The target is a nucleotidyltransferase from Verrucomicrobiota.

Target sequence: MNNPHFILQTLDRHLDHPVELTLYGRGALALGFPSHEAKHETTQDVDAIIPLVQLDELRADEQFWDARDATNAELAGRGLYLTHLFTDADVFLRPEWLRHRVPIPSSFPHLRLFRPATIDFILTKMMRGDDREDLSDIEFLLRQEPVTEAELRAAFACARVPEFQELHDAFRAAQPKVLQLARLLAGKS

Starting nanobody, numbered sequentially along the chain: QVQLVESGGGLVQAGGSLRLSCAASGRTSRLQTLGWFRQAQGKEREFVATIIRADGSTYYTNSVKGRFTISRDDATNTVYLQMNSLKPEDTAIYYCAADLIGSFALISLTDFYLYWGQGTQVTVSS

Predicted complex (target, then binder):
């Protein structure tokens, strides 16, 4: 069962015009790559990043919010939700991340789906430090698209981290683990 | 369309407590960031506390941590601010604010919030 696909299919059915969404989290892992893991398909929700430059346009889109409400009402009995619409200020990303987004192919009439570029996606998984599940997802990402240690260090140097000490500490704690994963996977190619 | 109405303000002695309520009406199921701001006479409106609906996380400005608690009751569409150990410096008009988008990074910015109440006066006497 692909829960992220089902949630987005339901949303698309309620939409009456094109809507762009940038997915992240486990839903984006389930939909954004040619191969994926079963644990990504069973996630109960879909999360999206709203670029700050698009925030006012999305807030004014009444039909989108009606469609989201209808989707969540229809799927509530199954415990499935379209829930987290955070801004790009809330997520670790490079400043130019929007320009580098990757389209997610779909047959949906209205939804236009994207995910972060692999480097940016890795950054989004570094917000909880050396969290085991986040590191497992980072390993998955690195297997899908190899990223060099030099590229990762460049990304770490320019990443936008919200102004909270806990998040800065988490970011510093995650960096050596991510670099180690990249080195290990590069040695196995 | 969302309407926010604050209540619970008043005059209280220093060290006392008040509980503010913010009743939301209209399309309230869309609200994801709900919070409180305050404005003392002659000063800019400042962030006090916020709750994010999606994960229930709460955030406070440093001067109220440990004294104020924000909470939410989904059944009544009401957000509360429990204010304990009140100080004269807490005297202000308290505003309820809300937005459709969940954000912890933008919670202190007044321009982030789409909906506002009209405010309720809190006066803490020494």
């Amino acid at each position: 069962m692909n829960n992220p696909h089902f949630i987005l299919q339901t949303l698309d059915r309620h939409l009456d015009h094109p809507v762009e969404l940038t997915l992240y989290g486990r839903g984006a892992l389930a939909l954004g790559f040619p191969s994926h893991e079963a644990k990504h398909e069973t996630t109960q929700d879909v999360d999206a990043i709203i670029p700050l430059v698009q925030l006012d346009e999305l807030r004014a889109d009444e039909q989108f919010w009606d469609a989201r409400d209808a989707t969540n009402a229809e799927l509530a009995g199954r415990g499935l939700y379209l829930t987290h619409l955070f801004t790009d200020a809330d997520v670790f990303l490079r400043p130019e991340w929007l320009r580098h987004r990757v389209p997610i192919p779909s047959s949906f009439p209205h939804l236009r789906l994207f995910r972060p570029a692999t480097i940016d996606f890795i950054l989004t998984k570094m917000m909880r430090g050396d969290d085991r599940e986040d590191l497992s997802d980072i390993e998955f990402l690195l297997r899908q698209e190899p990223v060099t240690e030099a590229e990762l260090r460049a990304a770490f140097a320019c990443a936008r981290v919200p102004e909270f000490q806990e998040l800065h500490d988490a970011f510093r704690a995650a960096q050596p683990k991510v670099l180690q994963l990249a080195r290990l996977l590069a040695g196995k190619s | 369309q969302v309407q926010l109405v604050e209540s619970g303000g008043g005059l209280v002695q220093a060290g006392g407590s008040l509980r503010l309520s913010c009743a939301a009406s209209g399309r309230t199921s869309r609200l994801q960031t709900l919070g409180w701001f305050r404005q003392a006479q002659g000063k800019e409106r400042e962030f006090v506390a916020t709750i994010i609906r999606a994960d229930g996380s709460t955030y406070y400005t440093n001067s109220v941590k440990g004294r104020f608690t924000i909470s939410r009751d989904d059944a009544t569409n009401t957000v509360y601010l429990q204010m304990n150990s009140l100080k004269p410096e807490d005297t202000a008009i308290y505003y309820c604010a809300a937005d459709l988008i969940g954000s912890f990074a933008l919670i202190s910015l007044t321009d982030f919030y789409l909906y506002w109440g009209q405010g309720t006066q809190v006066t803490v006497s020494s």

All structures and outcomes here come from computation, and none has been measured experimentally.

## Step 1: Ser103→Met

Ser103, in the nanobody's CDR3, hydrogen-bonds to the target's Asp90. Ser103→Met, placed in the starting design, shifts predicted binding unfavorably. Methionine only grazes the target's Thr87 and Asp90. It has no hydroxyl to offer the carboxylate, and the lost hydrogen bond probably outweighs the packing gained elsewhere in the loop.

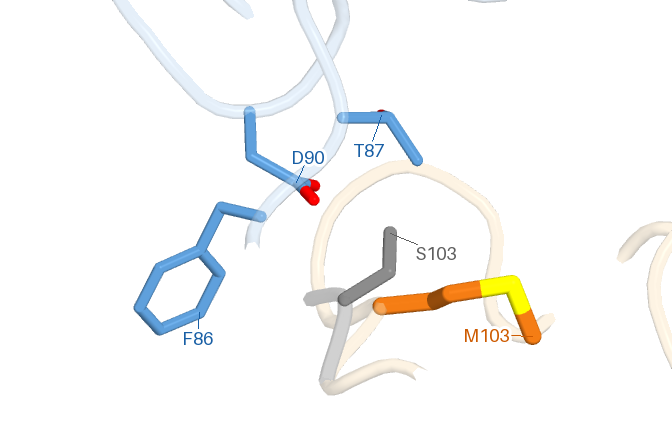
Ser103→Met beside Phe86, Thr87 and Asp90, with the old side chain gray, the new one orange and target residues blue. In every panel, a dashed line is a polar contact in that particular model; the text goes by what most predictions agree on, which may be fewer bonds.

## Step 2: Ala105→Gly

Ala105 in CDR3 rests against the target's Ala89 and Asp90, with a backbone hydrogen bond to Asp90. Comparing Ala105→Gly with the working design, the predicted advantage goes to the working design. The backbone bond survives but the packing disappears, so even a single methyl group seems to matter here.

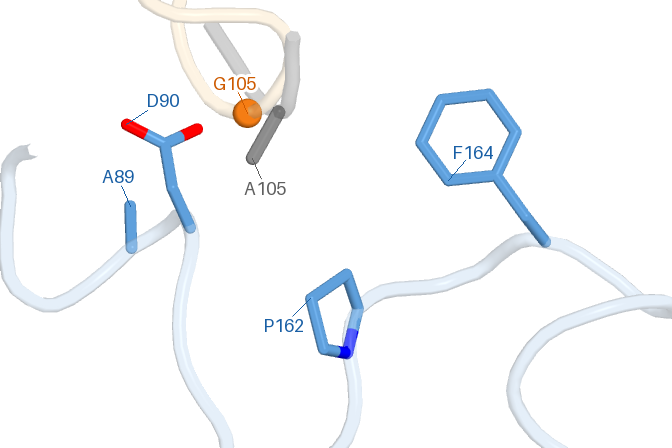
Ala105→Gly with target Ala89, Asp90, Pro162 and Phe164.

## Step 3: Ser103→Asn

Ser103→Asn replaces the hydroxyl that bonds to target Asp90 with an amide. Against the working design, predicted binding is weaker. Asparagine touches Asp90 without hydrogen-bonding to it, and the binder's Leu106 loses contact with target Thr87. Polarity alone appears insufficient, since the donor also needs the right reach.

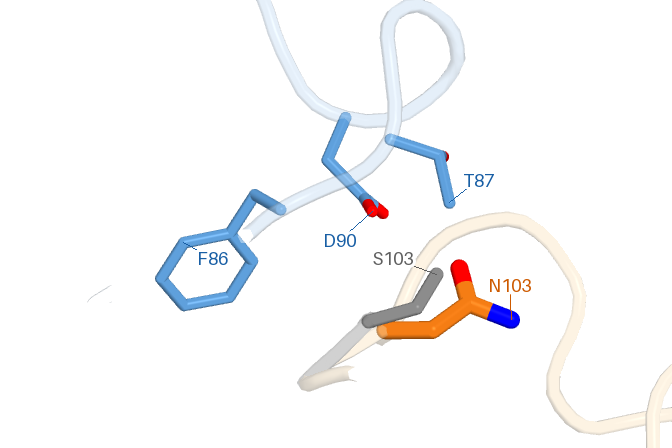
Ser103→Asn near target Phe86, Thr87 and Asp90.

## Step 4: Asp99→Gly

Asp99 in CDR3 forms a salt bridge with target Arg59. Asp99→Gly leaves predicted binding about where it was, and is not kept. Glycine makes no lasting contact, but the binder's Asp111 gains a backbone hydrogen bond to Arg59 and its Ile101 reaches target Phe86. These may offset the missing bridge.

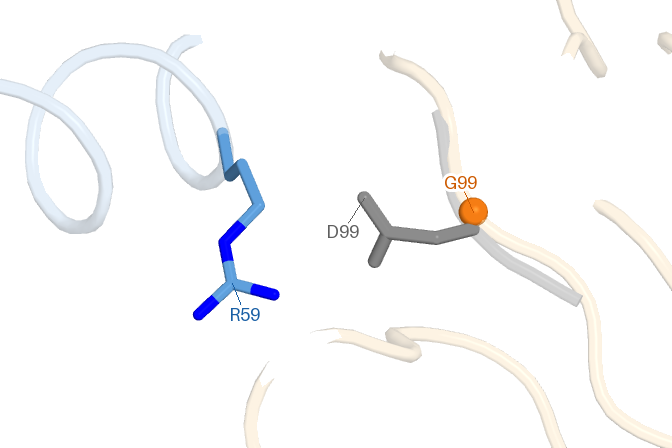
Asp99→Gly next to target Arg59.

## Step 5: Phe104→Leu

Phe104 in CDR3 lies against the target's Asp90, Met127, Pro162, Phe164 and Leu167, and its backbone bonds to Asp90. Between Phe104→Leu and the working design, the prediction favors the working design. Leucine keeps the backbone bond but packs only against Phe164. A branched aliphatic group probably fits this largely nonpolar pocket less well than a flat ring.

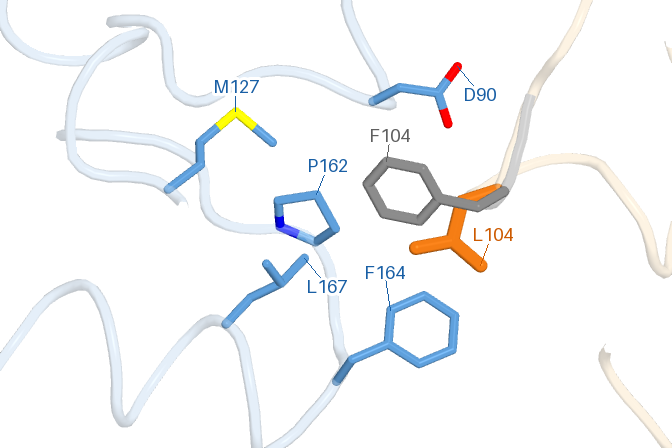
Phe104→Leu among target Asp90, Met127, Pro162, Phe164 and Leu167.

## Step 6: Asp99→Asn

Asp99→Asn neutralizes the partner of target Arg59 while keeping its shape. Modelled binding is weaker than the working design's. Asparagine hardly reaches Arg59, although the binder's Ile101 now touches it. Since glycine was tolerated, charge loss cannot be the whole explanation. The compensating Asp111 bond seen with glycine does not appear, which may be the difference.

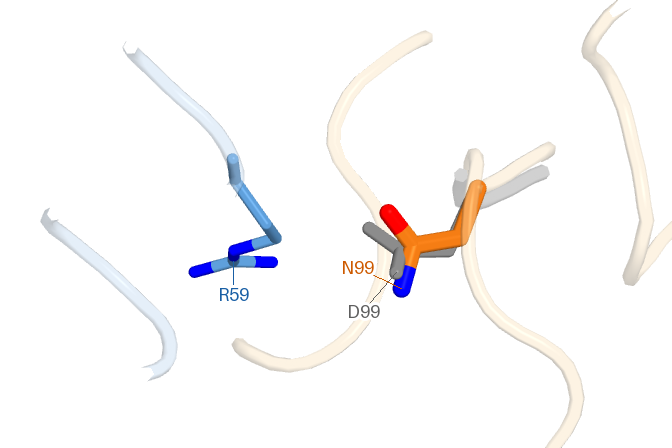
Asp99→Asn next to target Arg59.

## Step 7: Ile52→Leu

The binder's Ile52, in CDR2, has no persistent contact with the target. Ile52→Leu leaves expected binding essentially unchanged and is not adopted. Leucine makes no lasting contact either, so the interface probably has little way to distinguish the two isomers.

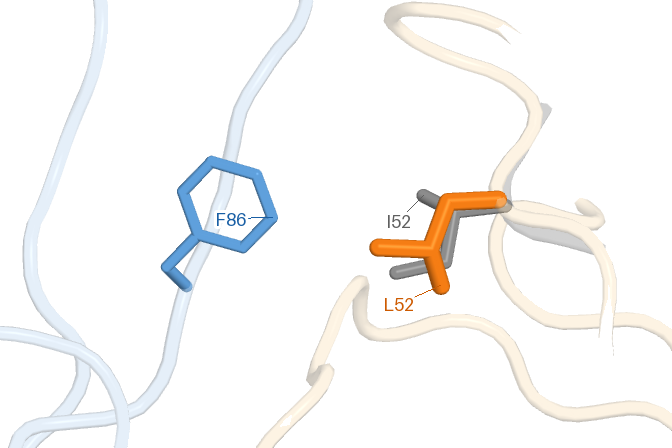
Binder Ile52→Leu near target Phe86.

## Step 8: Phe112→Lys

Phe112 in CDR3 contacts target Arg59 through a backbone hydrogen bond. Phe112→Lys versus the working design is a predicted tie, so phenylalanine stays. Lysine just brushes the target's Leu55 and Arg59, while the binder's Ile101 gains contact with target Leu85. The ring apparently contributes little.

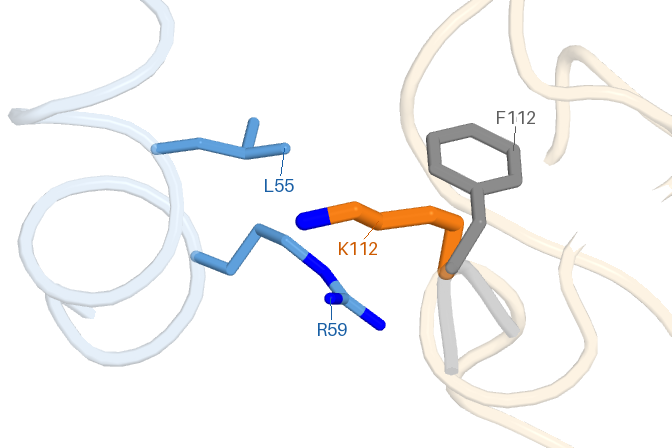
Phe112→Lys with target Leu55 and Arg59.

## Step 9: Ser29→Asn, Gly102→Tyr and Tyr113→Thr

All three original residues touch the target only lightly: Ser29 in CDR1 at Arg68 and Asp69, Gly102 in CDR3 at Leu85, Phe86, Thr87 and Asp90, and Tyr113 in CDR3 at Arg59. With the three mutations together, predicted binding is weaker.

Tyr102 packs against the target's His84 and Phe86 and makes a main-chain hydrogen bond with Leu85, while Asn29 and Thr113 remain marginal. The binder's Leu106 loses target Ala89. The contacts do not clearly explain the decline, and no single mutation can be blamed.

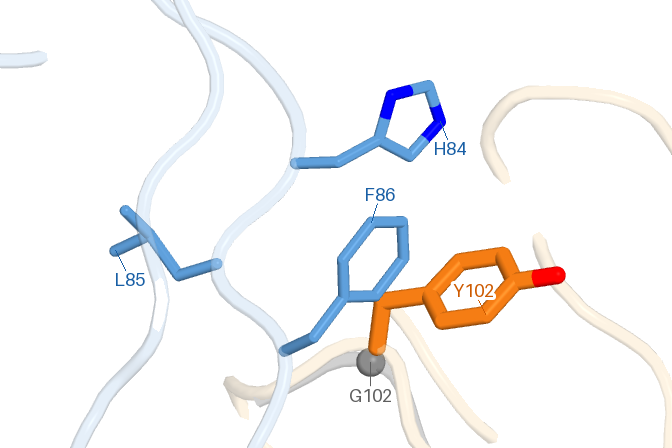
Gly102→Tyr beside target His84, Leu85 and Phe86.

## Step 10: Ala105→Leu

Ala105→Leu enlarges the side chain that sits against target Ala89 and Asp90. It moves predicted binding in the unfavorable direction. Leucine keeps the backbone bond and touches the target's Ala89, Pro162 and Phe164, but its neighbors lose out: Phe104 leaves Pro162, and Leu106 leaves Ala89. Together with the glycine result, this suggests a space sized for a methyl group.

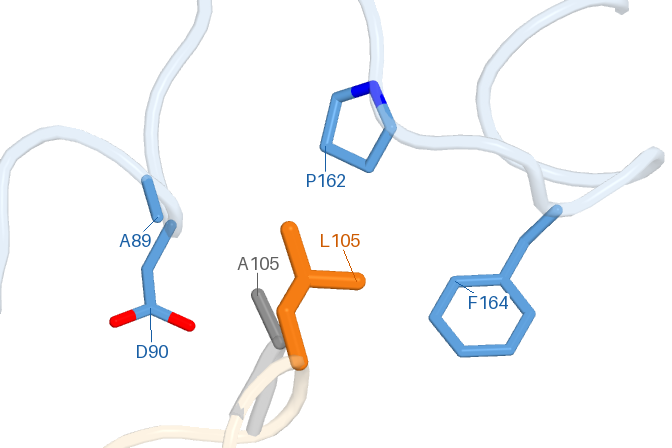
Ala105→Leu with target Ala89, Asp90, Pro162 and Phe164.

## Step 11: Arg30→Trp

Arg30 in CDR1 forms salt bridges with the target's Glu62, Asp66 and Asp69 and leans on Trp65. Set against the working design, Arg30→Trp has the predicted advantage and is carried forward. The indole packs against Glu62 and Trp65 and hydrogen-bonds to Asp66, while the binder's Ser29 gains a bond to Asp69. Exposed salt bridges compete with water, so a broad ring that retains a donor may be worth more on this helix.

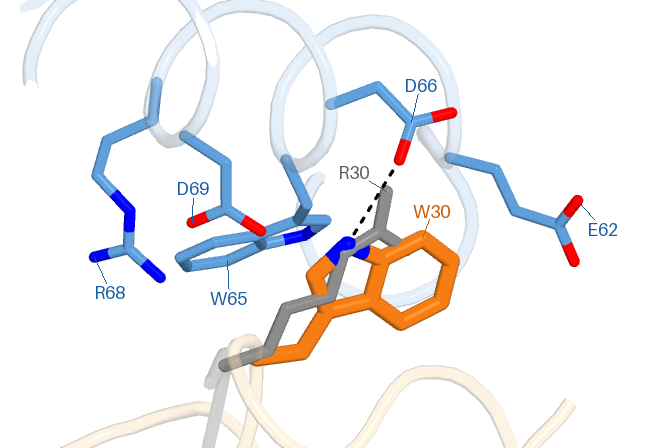
Arg30→Trp with target Glu62, Trp65, Asp66, Arg68 and Asp69.

## Step 12: Ser103→His

Ser103→His puts a ring in place of the hydroxyl bonded to target Asp90. Relative to the working design, now carrying Trp30, computed binding is weaker. Histidine settles against target Thr87 and forms no bond to Asp90. Like methionine and asparagine, it is probably too long to reproduce serine's geometry.

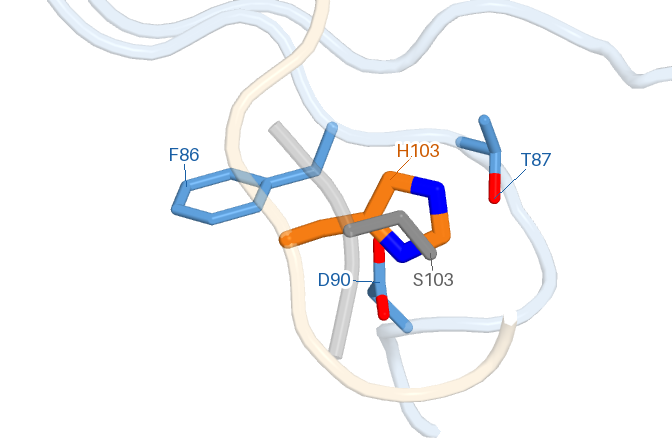
Ser103→His near target Phe86, Thr87 and Asp90.

## Step 13: Asp99→Glu, Phe104→Trp and Phe112→Met

In CDR3, Asp99 pairs with target Arg59 and Phe112 bonds to it through the backbone. Phe104 contacts the target's Asp90, Pro162, Phe164 and Leu167. The three mutations together shift predicted binding favorably, and all enter the working design.

Glu99 preserves the salt bridge. Trp104 keeps the pocket contacts, adds target Phe86 and donates a hydrogen bond to the backbone of Asp90. Met112 packs against target Leu55, and the binder's Asp111 takes over the backbone bond to Arg59. Fuller nonpolar packing is a plausible reason, but the credit cannot be divided among the mutations.

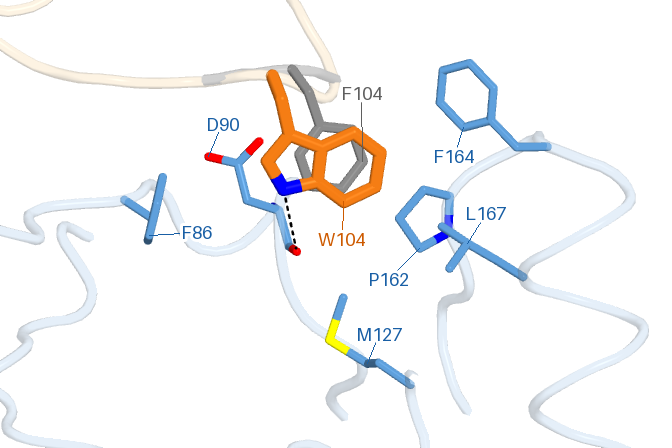
Phe104→Trp among target Phe86, Asp90, Met127, Pro162, Phe164 and Leu167.

## Step 14: Thr28→His

Thr28 in CDR1 makes no sustained contact with the target. Between Thr28→His and the working design, the prediction favors the variant, and it is kept. Histidine packs against the target's Glu62, Trp65 and Asp66, hydrogen-bonding to the Asp66 side chain and to the backbones of Glu62 and Asp66.

The loop's other contacts rearrange. Arg27 gains a salt bridge to Glu62, Trp30 moves from Glu62 to the target's Arg68 and Thr83, and Ser29 gives up Asp69. The gain likely comes from an idle position becoming an anchor, letting CDR1 cover more surface.

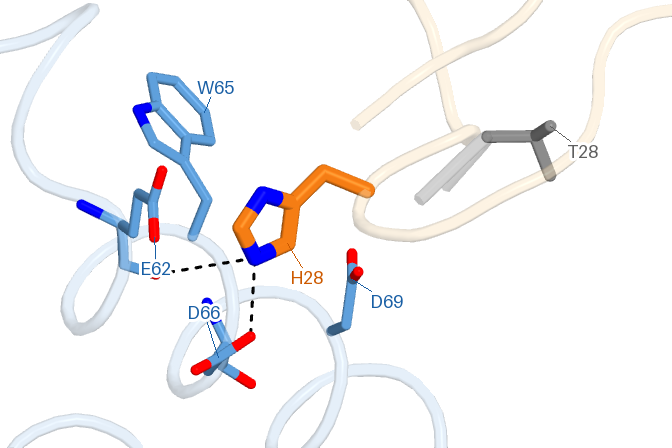
Thr28→His with target Glu62, Trp65, Asp66 and Asp69, the old binder overlaid on the new pose.

## Step 15: Arg27→Val, Trp30→Val and Leu114→Val

In CDR1, Arg27 bridges to the target's Glu62 and Asp66, while Trp30 rests on Arg68 and Thr83 and makes a backbone bond to Arg68. Leu114 in CDR3 touches target Arg59. With valine at all three positions, predicted binding is far weaker.

Val27 and Val114 lose steady contact, and Val30 scarcely reaches Arg68. The binder's His28 also loses its bond to Glu62, and its Gln32 lets go of target Thr83 and Phe86. Short nonpolar side chains probably lack both the reach and the charge needed, though each mutation's share is unknown.

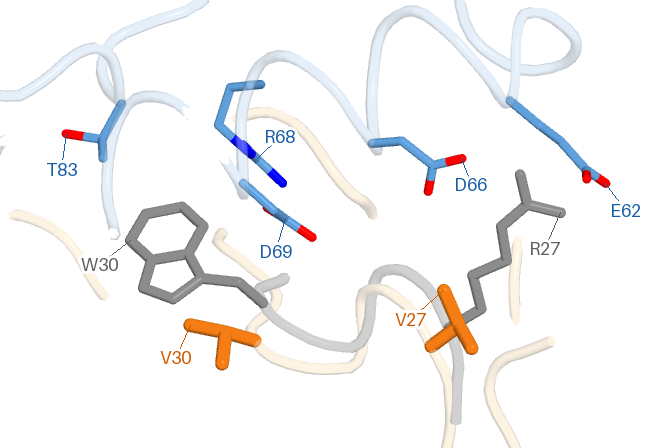
Trp30→Val and Arg27→Val with target Glu62, Asp66, Arg68, Asp69 and Thr83.

## Step 16: Leu106→Phe

Leu106 in CDR3 sits against the target's Leu52 and Ala89. Introducing Leu106→Phe shifts expected binding unfavorably. The ring touches the same residues, but the binder's Ala105 loses target Pro162, its Gln32 loses Phe86, and the backbone bond to Arg59 passes from Asp111 to Met112. The extra bulk may disturb the fit without finding new partners.

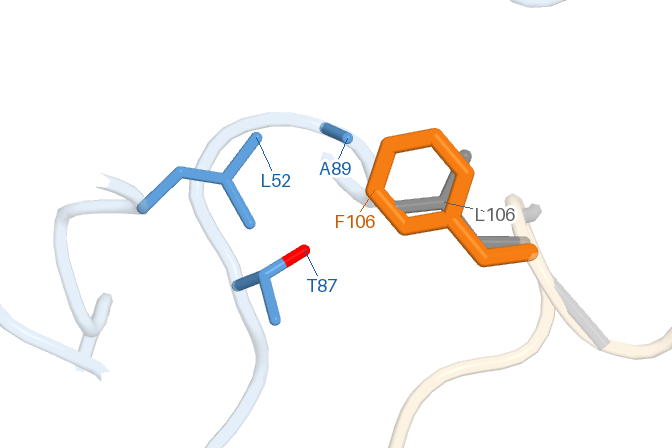
Leu106→Phe near target Leu52, Thr87 and Ala89.

## Step 17: Asp111→Arg

Asp111 in CDR3 hydrogen-bonds to target Arg59 through its backbone. Asp111→Arg and the working design are predicted to tie, and aspartate stays. The bond persists, and the binder's Met112 adds a contact with target Leu52. Reversing the charge probably matters little because the main chain makes the interaction.

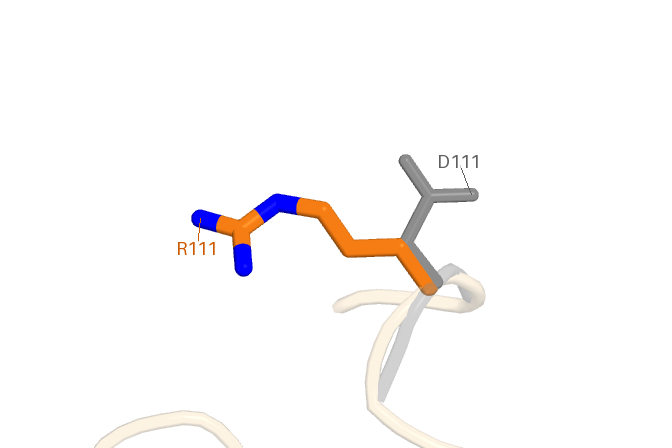
Asp111→Arg, with no target residue close enough to be drawn.

## Step 18: Trp104→His

Trp104 contacts the target's Phe86, Asp90, Pro162, Phe164 and Leu167, with a backbone bond to Asp90. Trp104→His is about equivalent in predicted binding, so tryptophan remains. Histidine gives up Pro162, Phe164 and Leu167 but keeps Phe86 and the backbone bond. It also hydrogen-bonds to the Asp90 side chain, and the binder's Ser103 gains a bond to target Thr87. These polar contacts, which leucine did not provide, may make up for the lost packing.

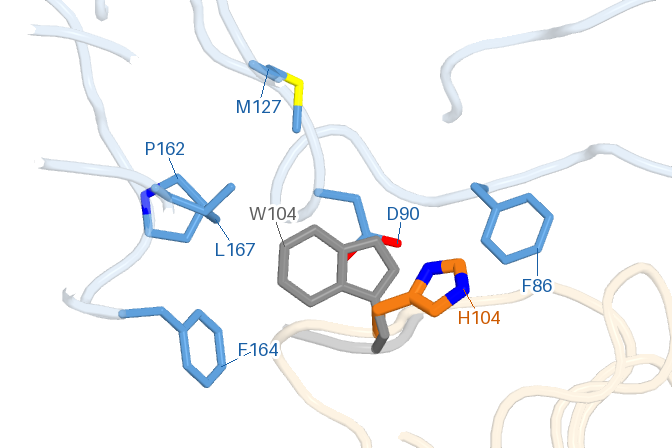
Trp104→His among target Phe86, Asp90, Met127, Pro162, Phe164 and Leu167.

## The resulting design

The best design overall comes from step 14 and carries Thr28→His, Arg30→Trp, Asp99→Glu, Phe104→Trp and Phe112→Met. It is predicted to bind far better than the starting nanobody, with a confidently modelled interface.

Final sequence: QVQLVESGGGLVQAGGSLRLSCAASGRHSWLQTLGWFRQAQGKEREFVATIIRADGSTYYTNSVKGRFTISRDDATNTVYLQMNSLKPEDTAIYYCAAELIGSWALISLTDMYLYWGQGTQVTVSS

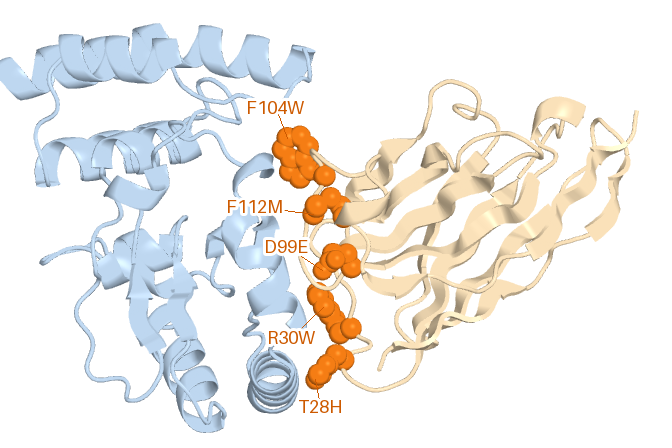
The final complex, with the target pale blue, the binder pale orange and side chains that differ from the start as orange spheres.

## What this target wants

The predictions favor a closely fitted CDR3 around target Asp90: serine at 103 for its hydrogen bond, an aromatic ring at 104 (tryptophan or histidine), alanine at 105 and leucine at 106. Nearby, the binder's Gly102 makes main-chain bonds with target Leu85 and Thr87, and its Leu100 and Ile101 cover target Trp65, although none of these was varied alone.

Along the target's acidic helix, the predictions favor rings that can both pack and donate hydrogen bonds, His28 and Trp30, alongside Arg27 pairing with Glu62 and Asp66. Binder positions 52, 111 and 112 tolerate the substitutions tried, and position 99 accepts either an acid facing target Arg59 or glycine.

They disfavor longer side chains at 103, shrinking or enlarging Ala105, leucine at 104, phenylalanine at 106, asparagine at 99 and, most strongly, trimming positions 27, 30 and 114 to valine together.